# Fitting a nanobody to a helical face of carbonic anhydrase

The site on this Streptomyces carbonic anhydrase poses a problem of mixed chemistry. A tryptophan and several aliphatic side chains lie among acids, histidines and serines, so a binder has to cover nonpolar surface without stranding polar groups that would otherwise bond to water.

Target sequence: MQYLIDQVRVFRARAAAHTLHLAGLTQHHRPRAMLISCSDARVVPALLTAARPGDLFELRTYGGVIPPYDANTPTGESRTIEYAVNELKVADIIVCGHSHCDVVTAAMHDSLTASGITESDDDPAPLTGDVTAAGHWHVLSQLDALSNYPCVVPRLADRSLHLHAWFHEIDTGATLAHHPRASTFLPL

Starting nanobody: DVQLVESGGGLVQAGGSLRVSCAASGRTSSIRITGWFRQAPGKEREFVAAIMKLLDPTYYADSVKGRFTISRDSAKNTVYLQMNSLKPEDTAVYYCAATRRPPSSPNFKLSDFDYWGQGTQVTVSS

Here is the predicted structure of the unmutated complex.
């Protein structure tokens, strides 16, 4: 804990040294994009994109999960998304998945069990699926949930909002994006 | 509701090509994934290919990878399956299927699909 406190105490000096222009942030901000990602400590959106203060409007959740829209059960995630679309009027939303995601691995384990592959709690079998394909599918599934939000639907139709599927490989540092013409994830 | 109608089936020689089409009508805006399944005589219906509406990602059974291509025409609400290098074992009734929800994994099962077409016969002669 003490290291984090020490870094906060010197932040103003560090910001000045990197010319971050903090004074301009007191006005209404205009982010370049909304970025939705996992809370995993190895995923650092501002570092990944070299974003400056004000560039990204972030939502970070366990597994980067976007709840299905439900008007009767608003959540912190759904309200954050609606604010980005309706108030900030972002033109781009990025869902960025990552390799080595515990949520993806757990979902693969549950899927194998439901398919009749039974594992003991005391001695679980090794995971045998295509973890990368499951990770890519997870990103696309979250974007599909997002694409059904009432605030998102009309802006996709009039092309004032674009959705992006990214996948960050923690071990290589590479970031891939889904390209519709190639129908697969490719290096950015 | 959603209705799916297949067309383009027929008789083709081994090594030949054929394109089948799946036209969707009704409340088509609710469809998230459209796919193809096939059923050979005396066998269970099996997955062939699927395409997701969002960003057009595609998925194929191993038995057809590199030979079959699924594509979508949003203007016509139509999904195509281009079948090249056809083999006698590709002989089956081909069914179009659609779902309103992506399944939890890209291992598509019959139970993942809400809507089904009547099927179109594809026969590959040796």

All structures and outcomes here are computed, not measured: each effect comes from comparing predicted interfaces. Numbering runs sequentially along each chain and follows no antibody scheme.

At the start, binder residues from all three loops surround target W137: I33, M52, Y59, P102, P103, P106 and F108. Binder R32 pairs with target D144, while CDR2 reaches target L140, H178 and P180. Each round modifies the best design so far, and replacements carry forward only if the variant ranks higher.

## CDR2 and the neighbouring loops

Round 1. What does Y59N, in CDR2, do to the starting design?

Prediction: The modelled interaction gets much weaker. The tyrosine rests against target W137, whereas the asparagine variant cannot be placed reliably. A short polar amide is probably a poor substitute for a broad ring beside tryptophan.

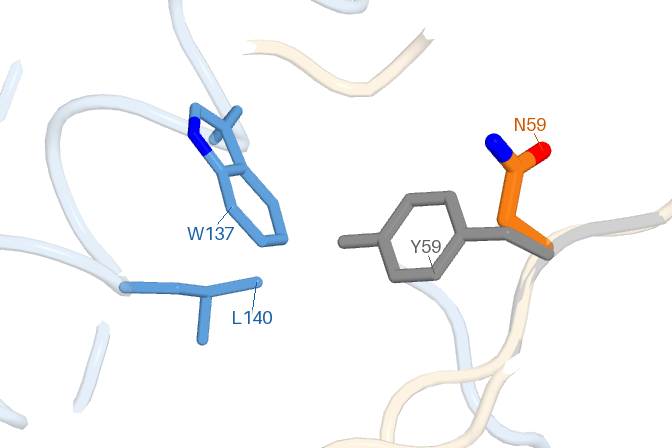
Y59N is overlaid on the earlier pose, with the old side chain in gray, the new one in orange, and target W137 and L140 in blue. These views use one predicted model apiece and draw its polar contacts as dashes; the text goes by what most predictions agree on, which may be fewer bonds.

Round 2. How does L55N, also in CDR2, fare?

Prediction: Computed binding goes down. Leucine lies against target H178 and P180 and makes a backbone hydrogen bond to H178. With asparagine, the binding position is uncertain. The two side chains are similar in size, which suggests that nonpolar character matters here.

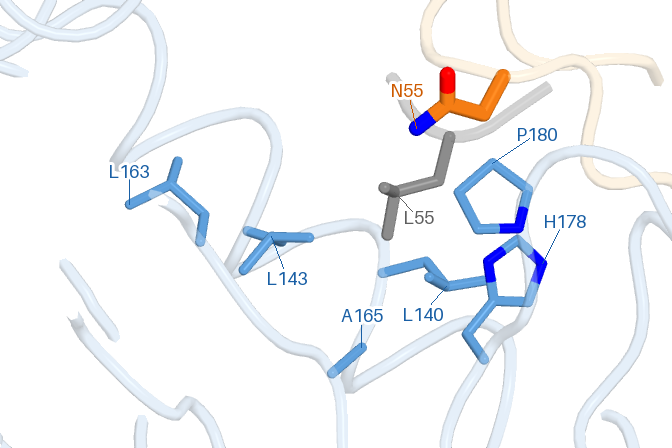
L55N is shown among target L140, L143, H178 and P180.

Round 3. What happens when L55G in CDR2 is combined with P102Y in CDR3?

Prediction: The pair ranks lower, and no dependable arrangement emerges. Glycine removes the side chain that meets target H178 and P180, while tyrosine replaces a compact proline touching target W137 and D144. Neither replacement is tested alone, so either or both could be responsible.

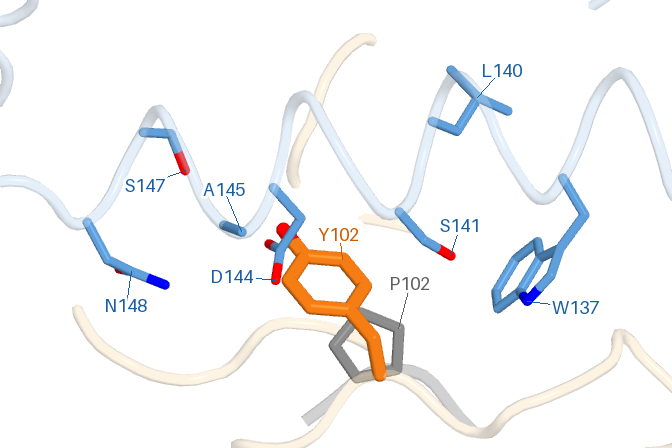
P102Y is overlaid on the earlier pose near target W137, S141, D144 and N148.

Round 4. Where does Y59K in CDR2 rank?

Prediction: It ranks lower than the starting design. The ring that meets target W137 is gone, and the complex is too uncertain to assign contacts to lysine. Its hydrocarbon stem may explain why it costs less than asparagine, but both results point to a preference for the aromatic ring.

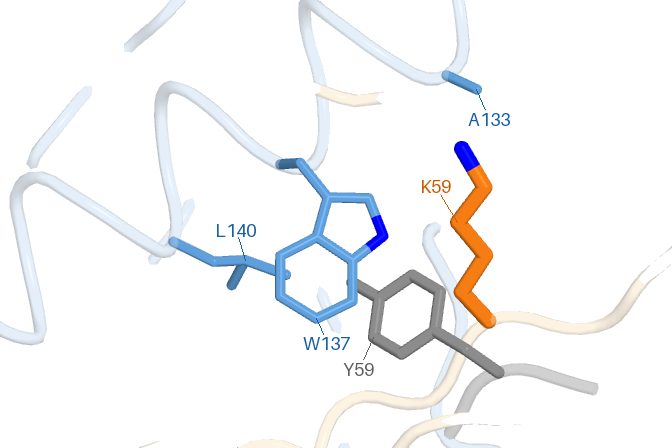
Y59K appears beside target A133, W137 and L140.

Round 5. What follows from R32T in CDR1?

Prediction: The modelled interaction gets weaker. Arginine forms a salt bridge with target D144 and a hydrogen bond to target N148, while the threonine variant has no trustworthy placement. Threonine is short and neutral, so lost reach and charge are the likely cause.

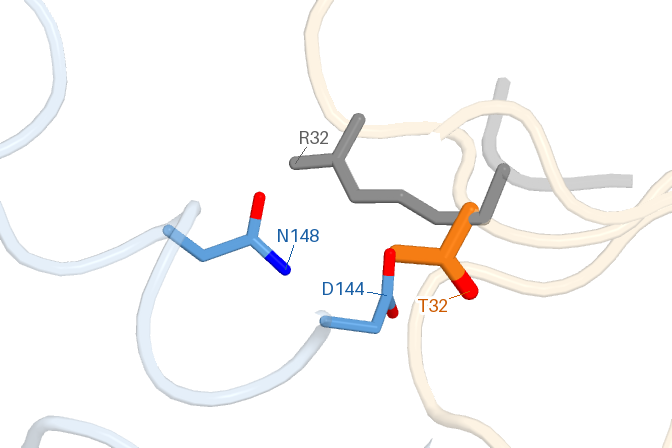
R32T is shown with target D144 and N148.

## CDR3 and the target helices

Round 6. How does the design respond to P103S in CDR3?

Prediction: Computed binding goes up, and P103S is kept. Proline leans on target W137 and makes a backbone hydrogen bond to it. Serine gives up the packing, keeps that bond and adds a backbone hydrogen bond to target S141.

The binder also shifts, bringing its M52 against target S141 and its Y59 against target A133 and A134. Binder R32 loses its packing against target D144, and binder L55 and D56 lose backbone bonds to target H178 and S183, respectively. Releasing proline's backbone constraint may let the loop settle into a better overall fit.

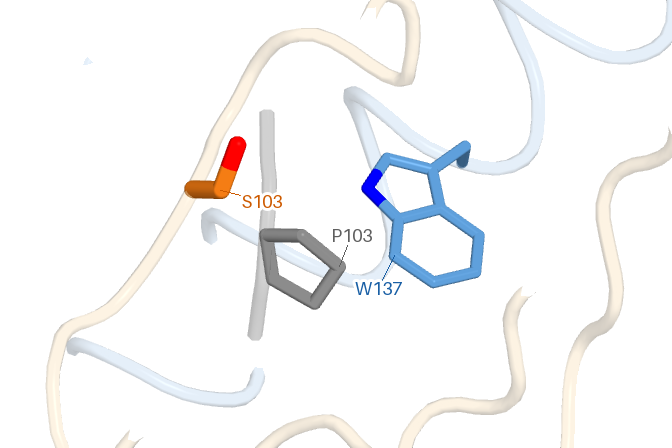
P103S is shown next to target W137.

Round 7. With binder S103 in place, what does N107F in CDR3 do?

Prediction: The modelled interaction gets much stronger, and N107F joins the best design so far. Asparagine meets only target S111, whereas phenylalanine also reaches target A107, M108 and A134. These alanines and the methionine form a nonpolar patch, and covering it with a ring probably accounts for the gain.

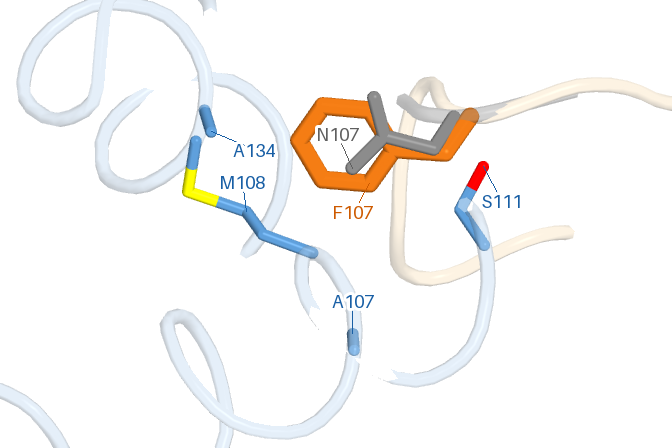
Binder N107F appears with target A107, M108, S111 and A134.

Round 8. What is the effect of K109Y, further along CDR3?

Prediction: Computed binding goes down sharply. Lysine only grazes target A114, while tyrosine presses against target D110 and A114, and binder R32 and P102 gain contacts too. However, two hydrogen bonds of the best design so far disappear: binder Y59 to the backbone of target D130, and the backbone bond between binder S103 and target W137. The added packing seems to come at the expense of the central fit.

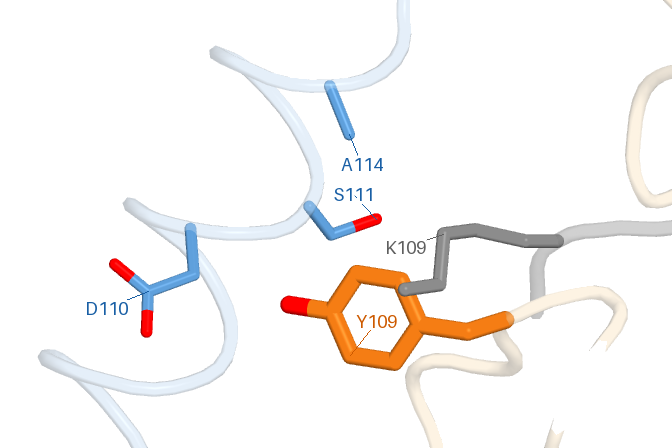
K109Y is shown near target D110, S111 and A114.

Round 9. How does F108L in CDR3 compare with the best design so far?

Prediction: It ranks far lower. Leucine touches target W137 just as phenylalanine does, but the binder moves. Despite new packing elsewhere, binder S103 loses its backbone bonds to target W137 and S141, and binder Y59 loses its bond to target D130. The flat ring may support a loop position that branched leucine cannot.

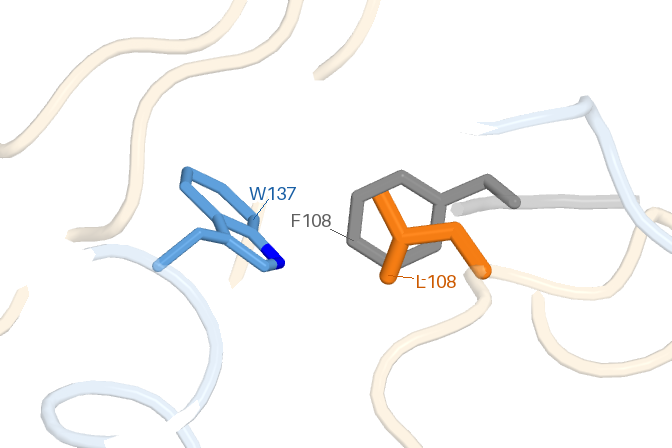
F108L is shown by target W137, with the old binder overlaid on the new pose.

Round 10. What does S104L in CDR3 change?

Prediction: The result is a weaker modelled interaction. Leucine retains serine's backbone hydrogen bond to target H138 and adds packing against target V65 and H138. These contacts do not explain the decline, though a small polar residue may suit the surroundings better.

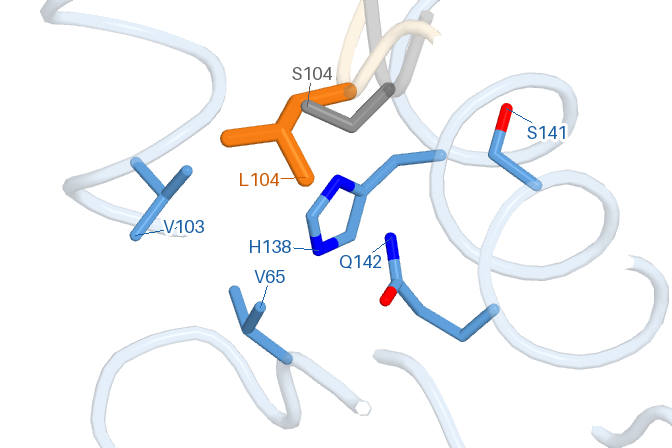
S104L appears among target V65, V103, H138, S141 and Q142.

Round 11. How does R101Q in CDR3 fare?

Prediction: Computed binding stays about level, so the arginine remains. Neither residue keeps a lasting contact with the target, which suggests that this positive charge contributes little to the interface.

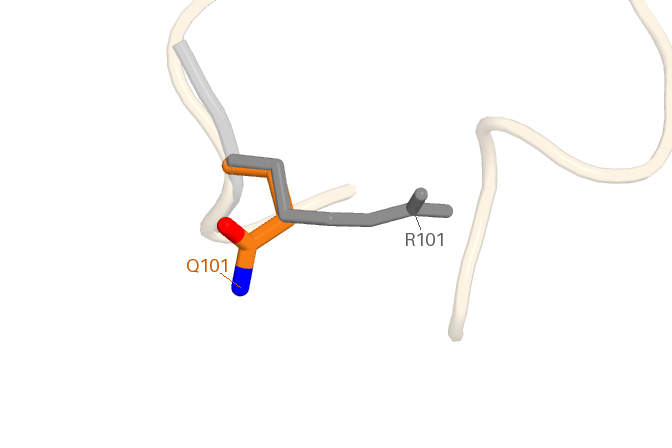
R101Q is shown with no target residue close enough to draw.

## The CDR2 and CDR3 sides of the interface

Round 12. What happens with L55F in CDR2?

Prediction: The variant ranks about the same and is not adopted. Like leucine, phenylalanine sits against target H178 and P180. The binder shifts and trades contacts: for example, its L54 gains a backbone bond to target D144 while its Y59 loses the bond to target D130. Taken with the asparagine result, this suggests that the position needs a nonpolar side chain more than an exact shape.

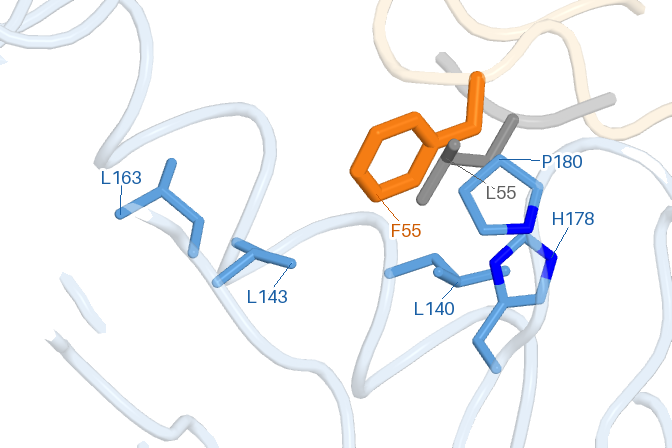
L55F is shown among target L140, L143, L163, H178 and P180.

Round 13. What do S104L and K109Y do together in CDR3?

Prediction: The modelled interaction gets far weaker. Binder L104 keeps the backbone bond to target H138, and binder Y109 spreads over target D110, S111 and A114, where lysine only brushes the last. The hydrogen bonds lost in round 8 are lost again. Each replacement ranks lower alone, and neither rescues the other.

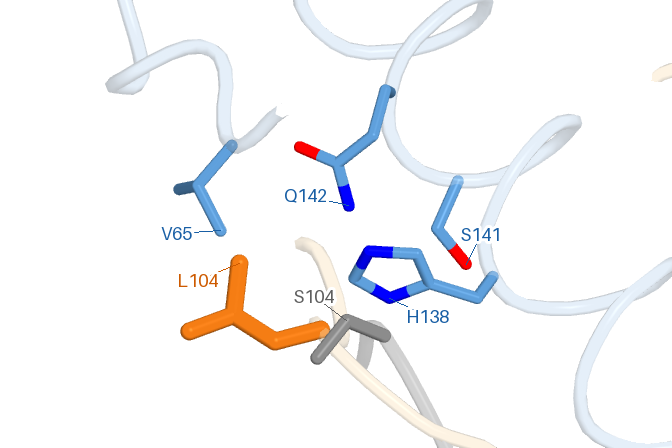
S104L, from the paired replacement, appears with target V65, H138, S141 and Q142.

Round 14. Where does P106W in CDR3 rank?

Prediction: It falls far below the best design so far. Proline fits against target A134 and W137, and tryptophan extends this to target V104, A107, M108 and H138. Yet binder F107 loses contact with target M108, and the bonds from binder Y59 to target D130 and binder S103 to target W137 vanish. The large ring probably competes for a patch that its neighbour already covers.

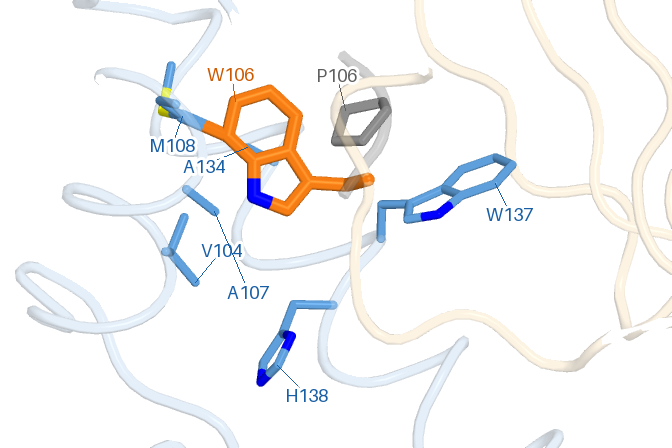
P106W is shown with target V104, A107, M108, A134, W137 and H138.

Round 15. What comes of pairing K53W with D56N in CDR2?

Prediction: Computed binding goes up, and both replacements are kept. Neither lysine nor tryptophan at binder position 53 contacts the target steadily. Nor does binder D56, and N56 only skims target S183. Meanwhile, binder L54 loses packing against target L143, and binder S103 loses its bond to target S141. The contacts leave the gain unexplained, and neither replacement can be credited separately.

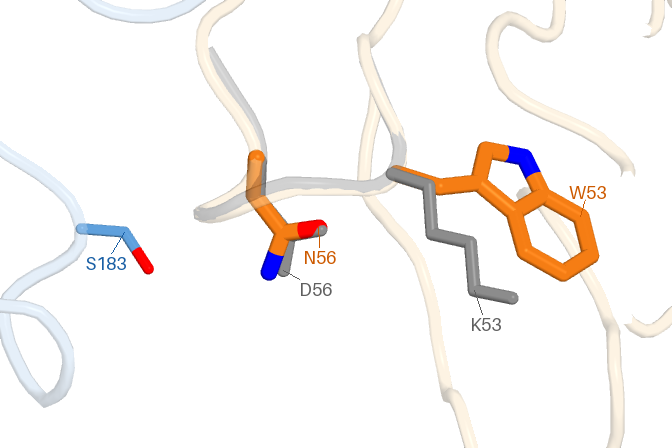
D56N and K53W are shown with target S183.

Round 16. What does S104L in CDR3 do now that the binder carries W53 and N56?

Prediction: There is a large drop in computed binding, so serine stays. Serine makes a backbone hydrogen bond to target H138, whereas leucine here has only glancing contact with that residue and its surroundings. Binder L55 also loses contact with target L140. The missing bond may deepen the penalty, but leucine ranks lower even in the rounds where the bond survives.

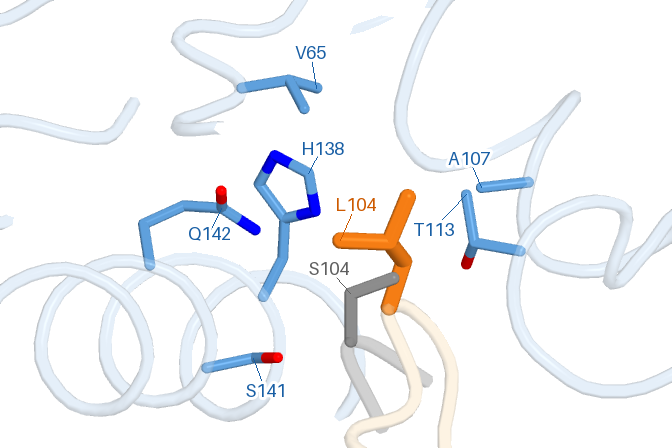
S104L appears near target V65, H138, S141 and Q142.

## What this target wants from a binder

The overall best design carries K53W, D56N, P103S and N107F. It ranks far higher than the start, and its interface is predicted with confidence.

Final sequence: DVQLVESGGGLVQAGGSLRVSCAASGRTSSIRITGWFRQAPGKEREFVAAIMWLLNPTYYADSVKGRFTISRDSAKNTVYLQMNSLKPEDTAVYYCAATRRPSSSPFFKLSDFDYWGQGTQVTVSS

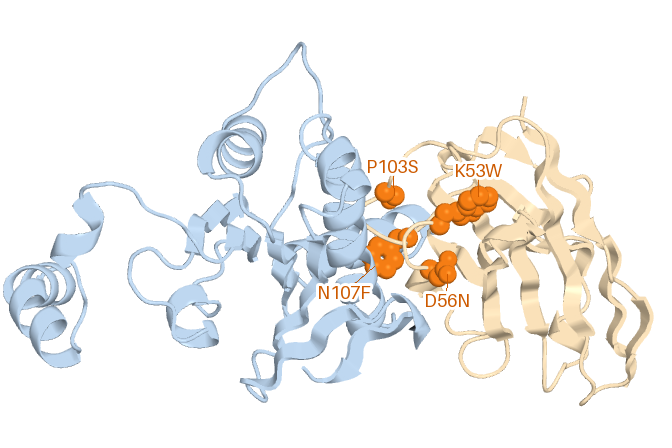
The final complex shows the target in pale blue, the binder in pale orange, and side chains that differ from the start as orange spheres.

The predictions favor a nonpolar enclosure around target W137, built from binder I33, A50, M52, P57, P106 and an aromatic F108. Beside it, they favor binder F107 over target A107, M108 and A134, and binder Y59, whose ring covers target A133 and A134 while it bonds to the backbone of target D130. Binder position 55 suits leucine or phenylalanine against target H178 and P180. Positive side chains meet the acids: binder R32 pairs with target D144, and the untested framework residue K65 pairs with target D130.

Within CDR3, the predictions favor serines at binder positions 103 and 104, with backbone bonds to target W137 and H138. In CDR2 they favor W53 and N56 as a pair, for reasons that remain unclear. They argue against removing the binder's rings at 59 or 108, shortening and neutralizing 32, making 55 polar, or adding bulky nonpolar side chains at 104, 106 or 109. A larger side chain appears to help where it covers free nonpolar surface and leaves the neighbouring contacts intact.